User: What surface does this minibinder cover on its target, a GST C-terminal domain-containing protein from Phytophthora?

Target: MGFFKKLFARTPEDAAASEAKAFEGLAKLDELLIKQRYLVGSSVTEADVRLFQTLIRLDVFQKKANEKQLTDFANVVGYLRDLYQIPGLKSSVNWNHLKISAENTQPDIAVEGPFVDYDAAHERAQLA

Starting binder: SLEALLVRLIGGMATGNRRKAERTVAEIERKRAEHPEEFEAQPTLADLAQFAIDLSRYMFPPH

Computed backbone of the complex, before any changes:
Amino acid sequence: MGFFKKLFARTPEDAAASEAKAFEGLAKLDELLIKQRYLVGSSVTEADVRLFQTLIRLDVFQKKANEKQLTDFANVVGYLRDLYQIPGLKSSVNWNHLKISAENTQPDIAVEGPFVDYDAAHERAQLA
Amino acid sequence: SLEALLVRLIGGMATGNRRKAERTVAEIERKRAEHPEEFEAQPTLADLAQFAIDLSRYMFPPH
Repeated sequence: MGFFKKLFARTPEDAAASEAKAFEGLAKLDELLIKQRYLVGSSVTEADVRLFQTLIRLDVFQKKANEKQLTDFANVVGYLRDLYQIPGLKSSVNWNHLKISAENTQPDIAVEGPFVDYDAAHERAQLA
Repeated sequence: SLEALLVRLIGGMATGNRRKAERTVAEIERKRAEHPEEFEAQPTLADLAQFAIDLSRYMFPPH
């Protein structure tokens, strides 16, 4: 039974390749965020808002056992904390809805995320 | 524009909209094939677009 189910599901190699590419990109983003506060220019844009929403969703979906973690990228974490302190962004986050979404995706596994402490300090205001 | 497509792709991921994300990936890849000069002129946006594509494939795995 397990063999036939694997024929119709994503292979472990495909999953590992997708994860590696995504986290390779996160490493490049982390490097970019060393020198600039936001993705484009010197102020928050829609790109920052949408990426924030995407990454907090990813953080909620992660497990402690995952080899690769969003928390491995200090500048990405700081970037998320910086954006979360914006009142409109903070108020737009519904942690309960994110948890329910994760539970619907993985119904047999308890939600362990988020792993980032979004209320913690960041040191990004000095980036121009 | 590449920036508009990037924002659209990230928006699809942010809302869990698989169809929008997959369609937007296809548009970005078509634009890269047909207008590579736009990507070469904007290397940071090109890198961000590729990151968004890779993240989308990770977050929306095939069935």

Expert: It covers a mostly helical patch. Binder helix 1 lies along the target stretch from Glu46 to Thr54, while helix 4 runs across Ser18 to Leu32 and reaches Arg57 and Leu58. Every structure and binding effect here is computed, reflecting how a structure prediction model rates the interface, with nothing measured. Each candidate is built on, and compared with, the best design so far, called the incumbent.

User: How does the swap G11D fare?

Expert: It ranks about level with the starting design, which stays. Binder Gly11 in helix 1 only grazes target Arg50, whereas aspartate rests against it and forms a salt bridge. Binder Tyr58 also gains a backbone hydrogen bond with target Ser18. The charge pair may merely repay the cost of shedding water.

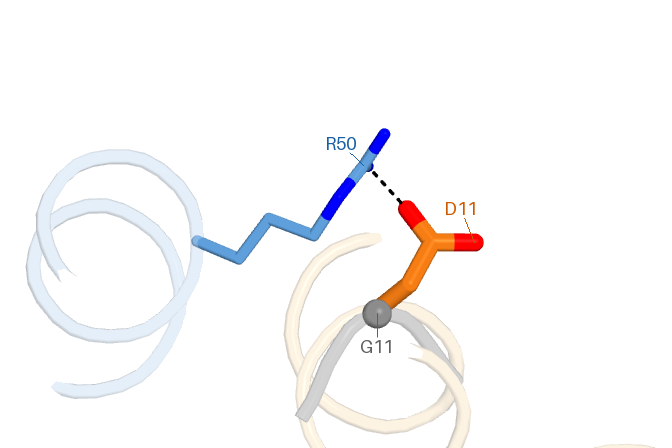
G11D beside target Arg50, with the old side chain in gray, the new one in orange and target residues in blue. Only one of the repeated predictions is pictured each time, with dashes for its possible hydrogen bonds; a bond that most other predictions lack is treated as absent in the text.

User: What about D54H?

Expert: This candidate underperforms in silico and is dropped. Binder Asp54 in helix 4 lies against target Lys21, and with histidine there is no reliable binding pose. A bulkier, mostly neutral ring may suit the lysine less well than a small acid.

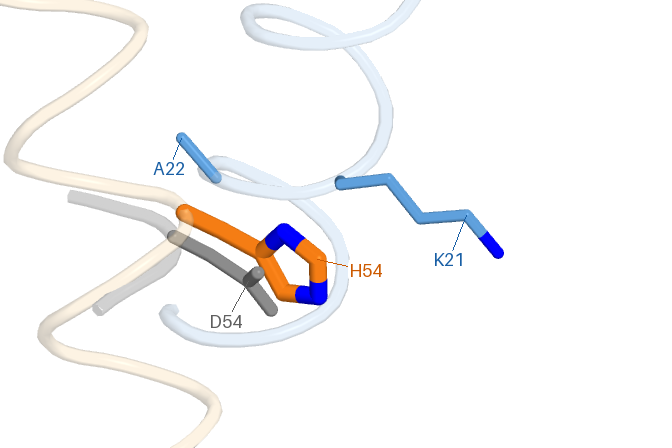
D54H with target Lys21 and Ala22.

User: And L48V?

Expert: It ranks worse, so leucine stays. Binder Leu48 in helix 4 just brushes target Leu29, Leu32 and Leu39, and the valine version cannot be placed with confidence. Valine is shorter and less comfortable in a helix, so either lost reach or a less stable helix could be responsible.

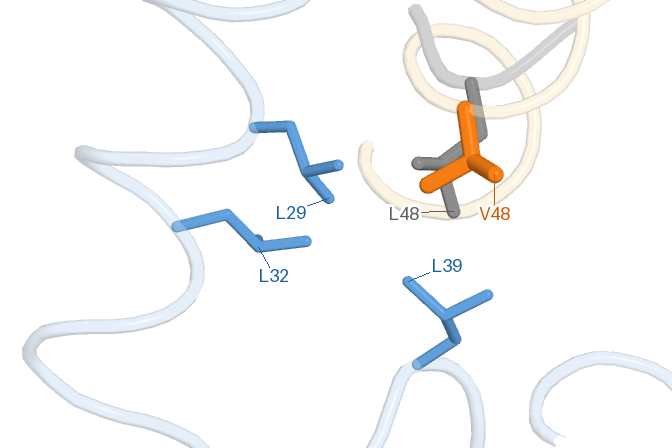
L48V near target Leu29, Leu32 and Leu39.

User: What does A14R do?

Expert: The candidate is inferior by the score and is set aside. Binder Ala14 in helix 1 touches target Gln53 and makes a backbone hydrogen bond with Thr54. Arginine leaves the pose uncertain, perhaps because a long, positive side chain fits badly at such a close approach, near target Arg50.

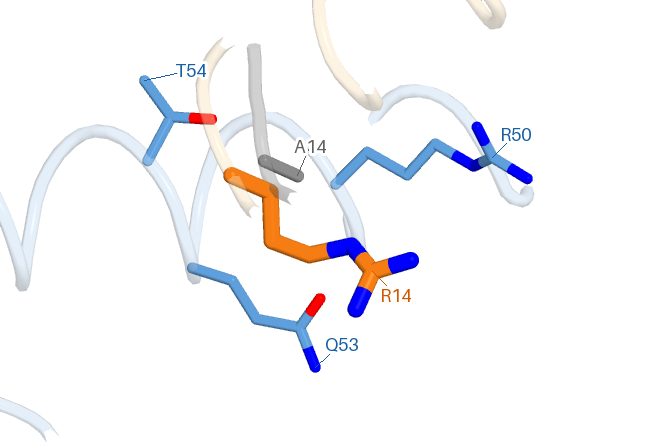
A14R with target Arg50, Gln53 and Thr54.

User: How does F51W compare?

Expert: It underperforms in silico, and the starting design remains the incumbent. Binder Phe51 in helix 4 lies over target Gly25, Leu26 and Leu29, where the glycine leaves room for a flat ring. Tryptophan yields no dependable pose, suggesting that its larger ring is hard to accommodate.

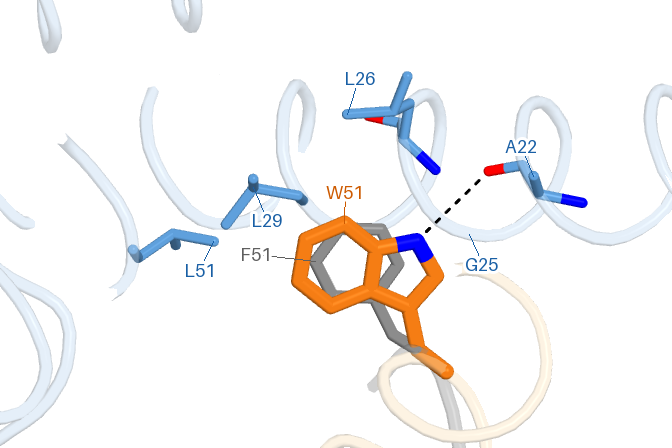
F51W among target Ala22, Gly25, Leu26, Leu29 and Leu51.

User: What happens with M13I/A14G?

Expert: The pair outperforms the starting design in silico and becomes the incumbent. In binder helix 1, Ile13 leans on target Thr54 as methionine did. Gly14 keeps the backbone hydrogen bond with Thr54 but gives up alanine's contact with Gln53, and binder Met59 loses touch with Thr54. Smaller side chains might let the helix settle more comfortably, but the contacts show no clear gain, and neither swap can be credited alone.

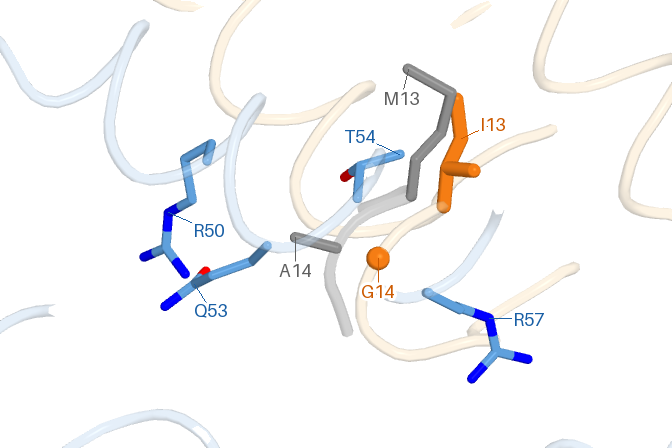
M13I/A14G with target Arg50, Gln53, Thr54 and Arg57.

User: How about G11D/Y58F?

Expert: This ranks far worse than the incumbent and is discarded. Binder Gly11 skims target Arg50, while Tyr58 in helix 4 nestles among target Ser18, Glu19, Ala22, Phe23 and Leu58. With both swaps, no trustworthy pose emerges. G11D was neutral earlier, which casts suspicion on losing the tyrosine hydroxyl, although that was on a different background.

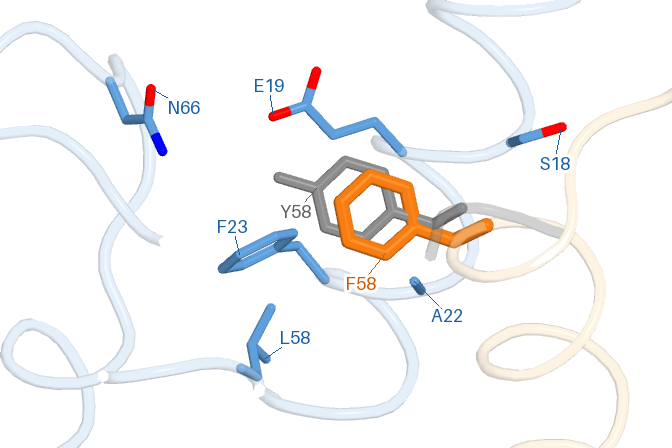
The Y58F swap with target Ser18, Glu19, Ala22, Phe23, Leu58 and Asn66.

User: And Y58F/M59I?

Expert: It is far inferior by the score, so neither swap is kept. Binder Tyr58 loses its hydroxyl, and Met59, which lies against target Arg57 and Leu58, becomes a stiffer, branched residue. The model cannot settle on a pose. A partly polar pocket may well prefer tyrosine, but the methionine swap could also contribute.

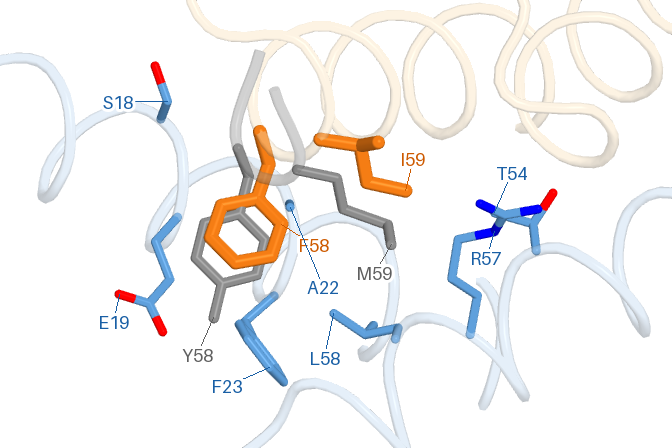
Y58F/M59I with target Ser18, Glu19, Ala22, Phe23, Thr54, Arg57 and Leu58.

User: Where does L48A/F51W land?

Expert: It ranks worse, and the incumbent holds. Binder Leu48 rests on target Leu39 in the incumbent, but alanine makes no lasting contact. Trp51 hydrogen-bonds to the backbone of target Ala22 and touches Ala22, Gly25, Leu26 and Leu51, giving up phenylalanine's contact with Leu29. Binder Met59 picks up target Phe61, but binder Val7 loses target Glu46 and Ala47, and binder Thr44 loses target Leu32. The larger ring may fit only at the expense of contacts elsewhere, though the two swaps act together here.

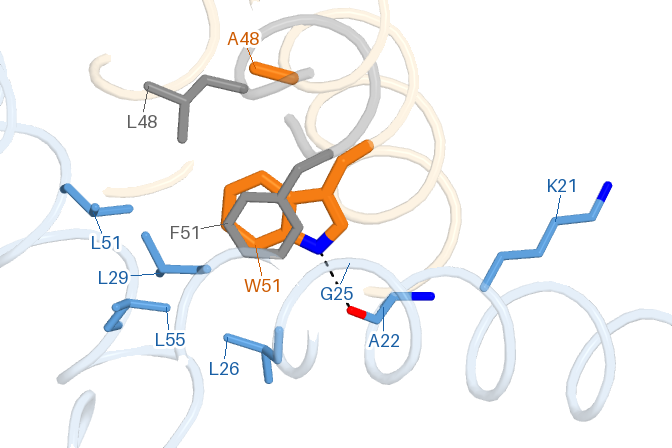
L48A/F51W with target Lys21, Ala22, Gly25, Leu26, Leu29, Leu51 and Leu55.

User: What is the result for F51L?

Expert: The candidate underperforms in silico, so phenylalanine stays. Binder Leu51 reaches the same target residues, Gly25, Leu26 and Leu29, and binder Asp54 even adds target Ala22. Leucine probably covers this patch less fully. Together with the tryptophan results, that suggests a preference for phenylalanine's size and shape.

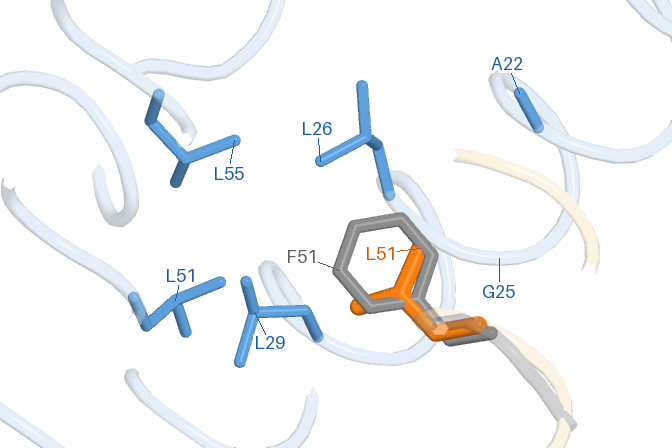
F51L with target Ala22, Gly25, Leu26, Leu29, Leu51 and Leu55.

User: How does D54E do?

Expert: It is inferior by the score and is not adopted. Binder Glu54 sits against target Lys21 just as aspartate does, with the same charge and a longer side chain. The contacts do not explain the drop.

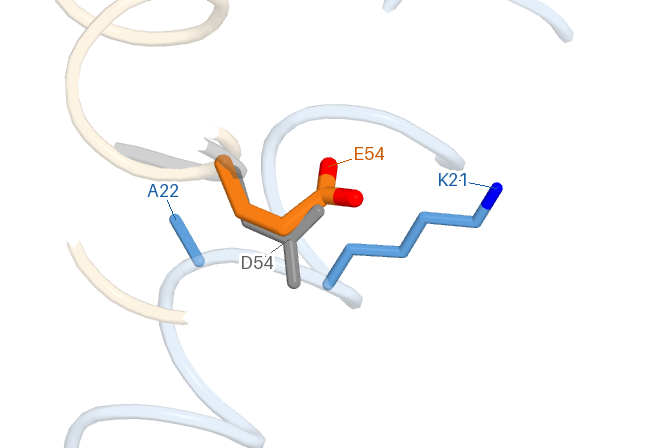
D54E beside target Lys21 and Ala22.

User: What about I13N/Y58K?

Expert: This candidate ranks far worse and is dropped. Binder Ile13, against target Thr54, turns polar, and Tyr58 trades its ring for a flexible, charged chain. No convincing pose remains. Losing the ring's fit against target Ala22, Phe23 and Leu58 is a plausible cause, but so is losing the nonpolar contact at Thr54.

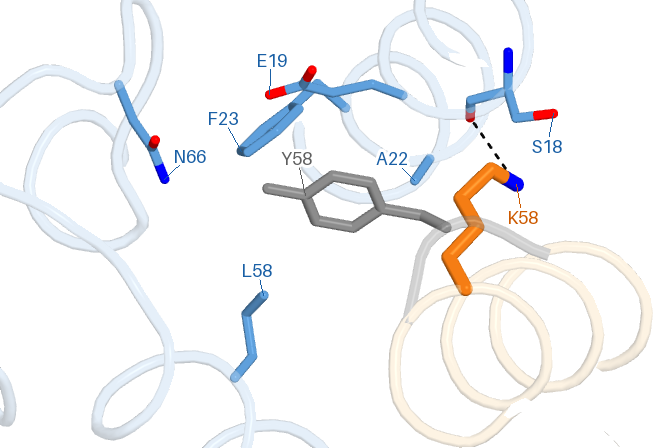
The Y58K swap with target Ser18, Glu19, Ala22, Phe23, Leu58 and Asn66.

User: And D47F?

Expert: It is superior by the score and takes over as the incumbent. Binder Asp47 in helix 4 has no consistent target contact, whereas phenylalanine lies across target Gly25, Lys28 and Leu29. The ring likely extends the nonpolar patch that binder Phe51 covers one helical turn away, using the lysine's hydrocarbon stem too. That apparently outweighs binder Thr44 losing target Leu32.

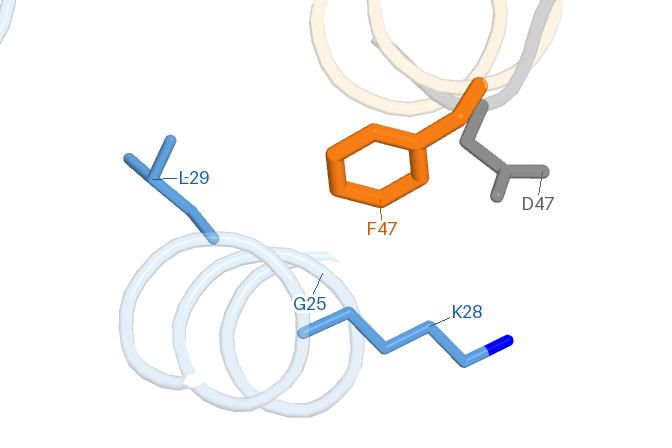
D47F with target Gly25, Lys28 and Leu29.

User: What comes of I10L?

Expert: The swap outperforms the incumbent in silico by a wide margin and is carried forward. In binder helix 1, Leu10 presses against target Arg50 and Leu51 and makes a backbone hydrogen bond with Thr54, all as isoleucine does. The contacts therefore leave the gain unexplained. Leucine favors helices more and branches farther from the backbone, which may improve the fit.

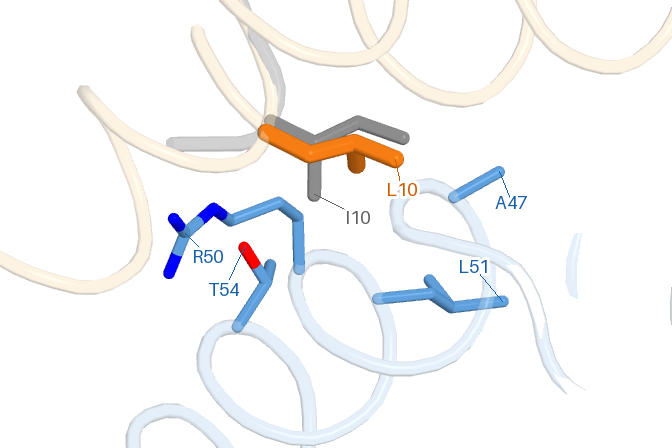
I10L with target Ala47, Arg50, Leu51 and Thr54.

User: How does F47I fare?

Expert: It ranks worse, so binder Phe47 stays. Isoleucine keeps only target Lys28, losing Gly25 and Leu29. Being nonpolar seems insufficient here, and the ring's reach and breadth probably matter.

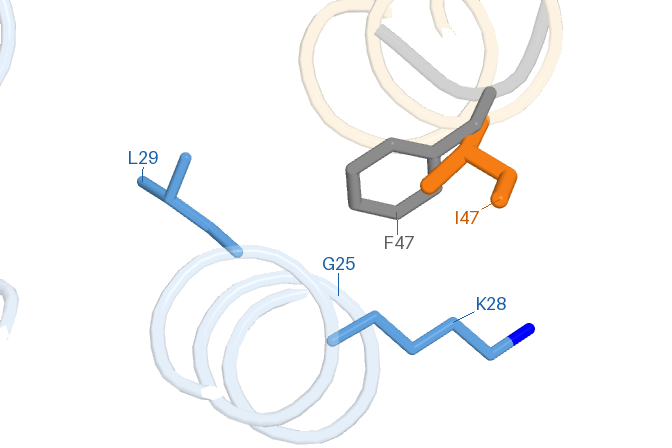
F47I with target Gly25, Lys28 and Leu29.

User: What does D54E do on this incumbent?

Expert: The two rank about the same, and aspartate is retained. Binder Glu54 again meets target Lys21. Binder Tyr58 gains a backbone hydrogen bond with target Ser18, while binder Phe47 loses target Gly25, changes that may cancel. The same swap ranked worse earlier, so its effect seems to depend on the background, with no advantage in either case.

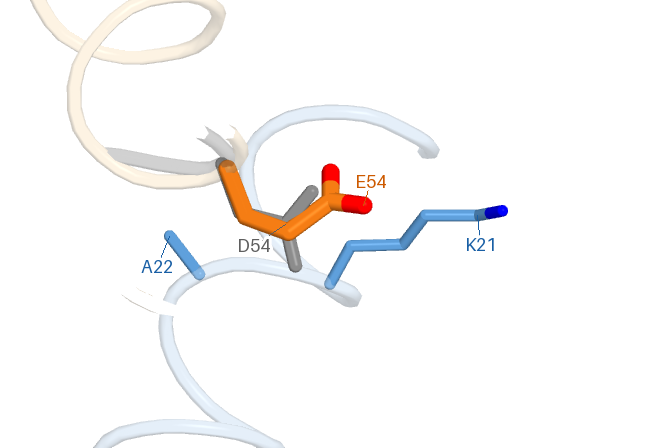
D54E with target Lys21 and Ala22.

User: Which design is best overall, and what does this target want from a binder?

Expert: The best carries I10L/M13I/A14G/D47F. It ranks far better than the starting design, and its predicted interface is confident.

Final binder: SLEALLVRLLGGIGTGNRRKAERTVAEIERKRAEHPEEFEAQPTLAFLAQFAIDLSRYMFPPH

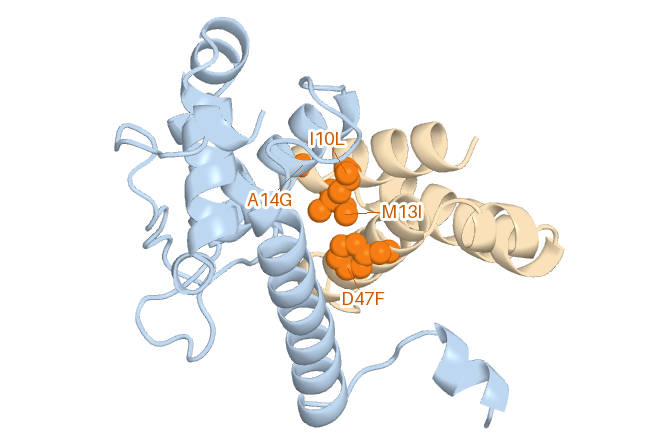
The whole final complex, with the target in pale blue, the binder in pale orange and side chains that differ from the start as orange spheres.

The predictions favor a largely nonpolar face on two helices. On binder helix 1, they favor leucine at position 10, against target Arg50 and Leu51, and the Ile13/Gly14 pair beside target Thr54. Binder Val7, never varied, covers target Glu46 and Ala47.

On binder helix 4, they favor phenylalanines at positions 47 and 51 over target Gly25 and Leu29, Leu48 against target Leu39, and a small acid at 54 beside target Lys21. Binder Tyr58, in the pocket around target Ala22 and Phe23, and Met59, against target Arg57 and Leu58, look worth keeping. Every candidate replacing that tyrosine ranks far worse, though each carries a second swap.

The swaps to avoid, by these predictions, are arginine at binder position 14, isoleucine at 47, a shorter side chain at 48, leucine or tryptophan at 51, and histidine at 54. An added salt bridge to target Arg50 brings no predicted benefit, while side-chain shape can matter greatly even when the contacts look unchanged.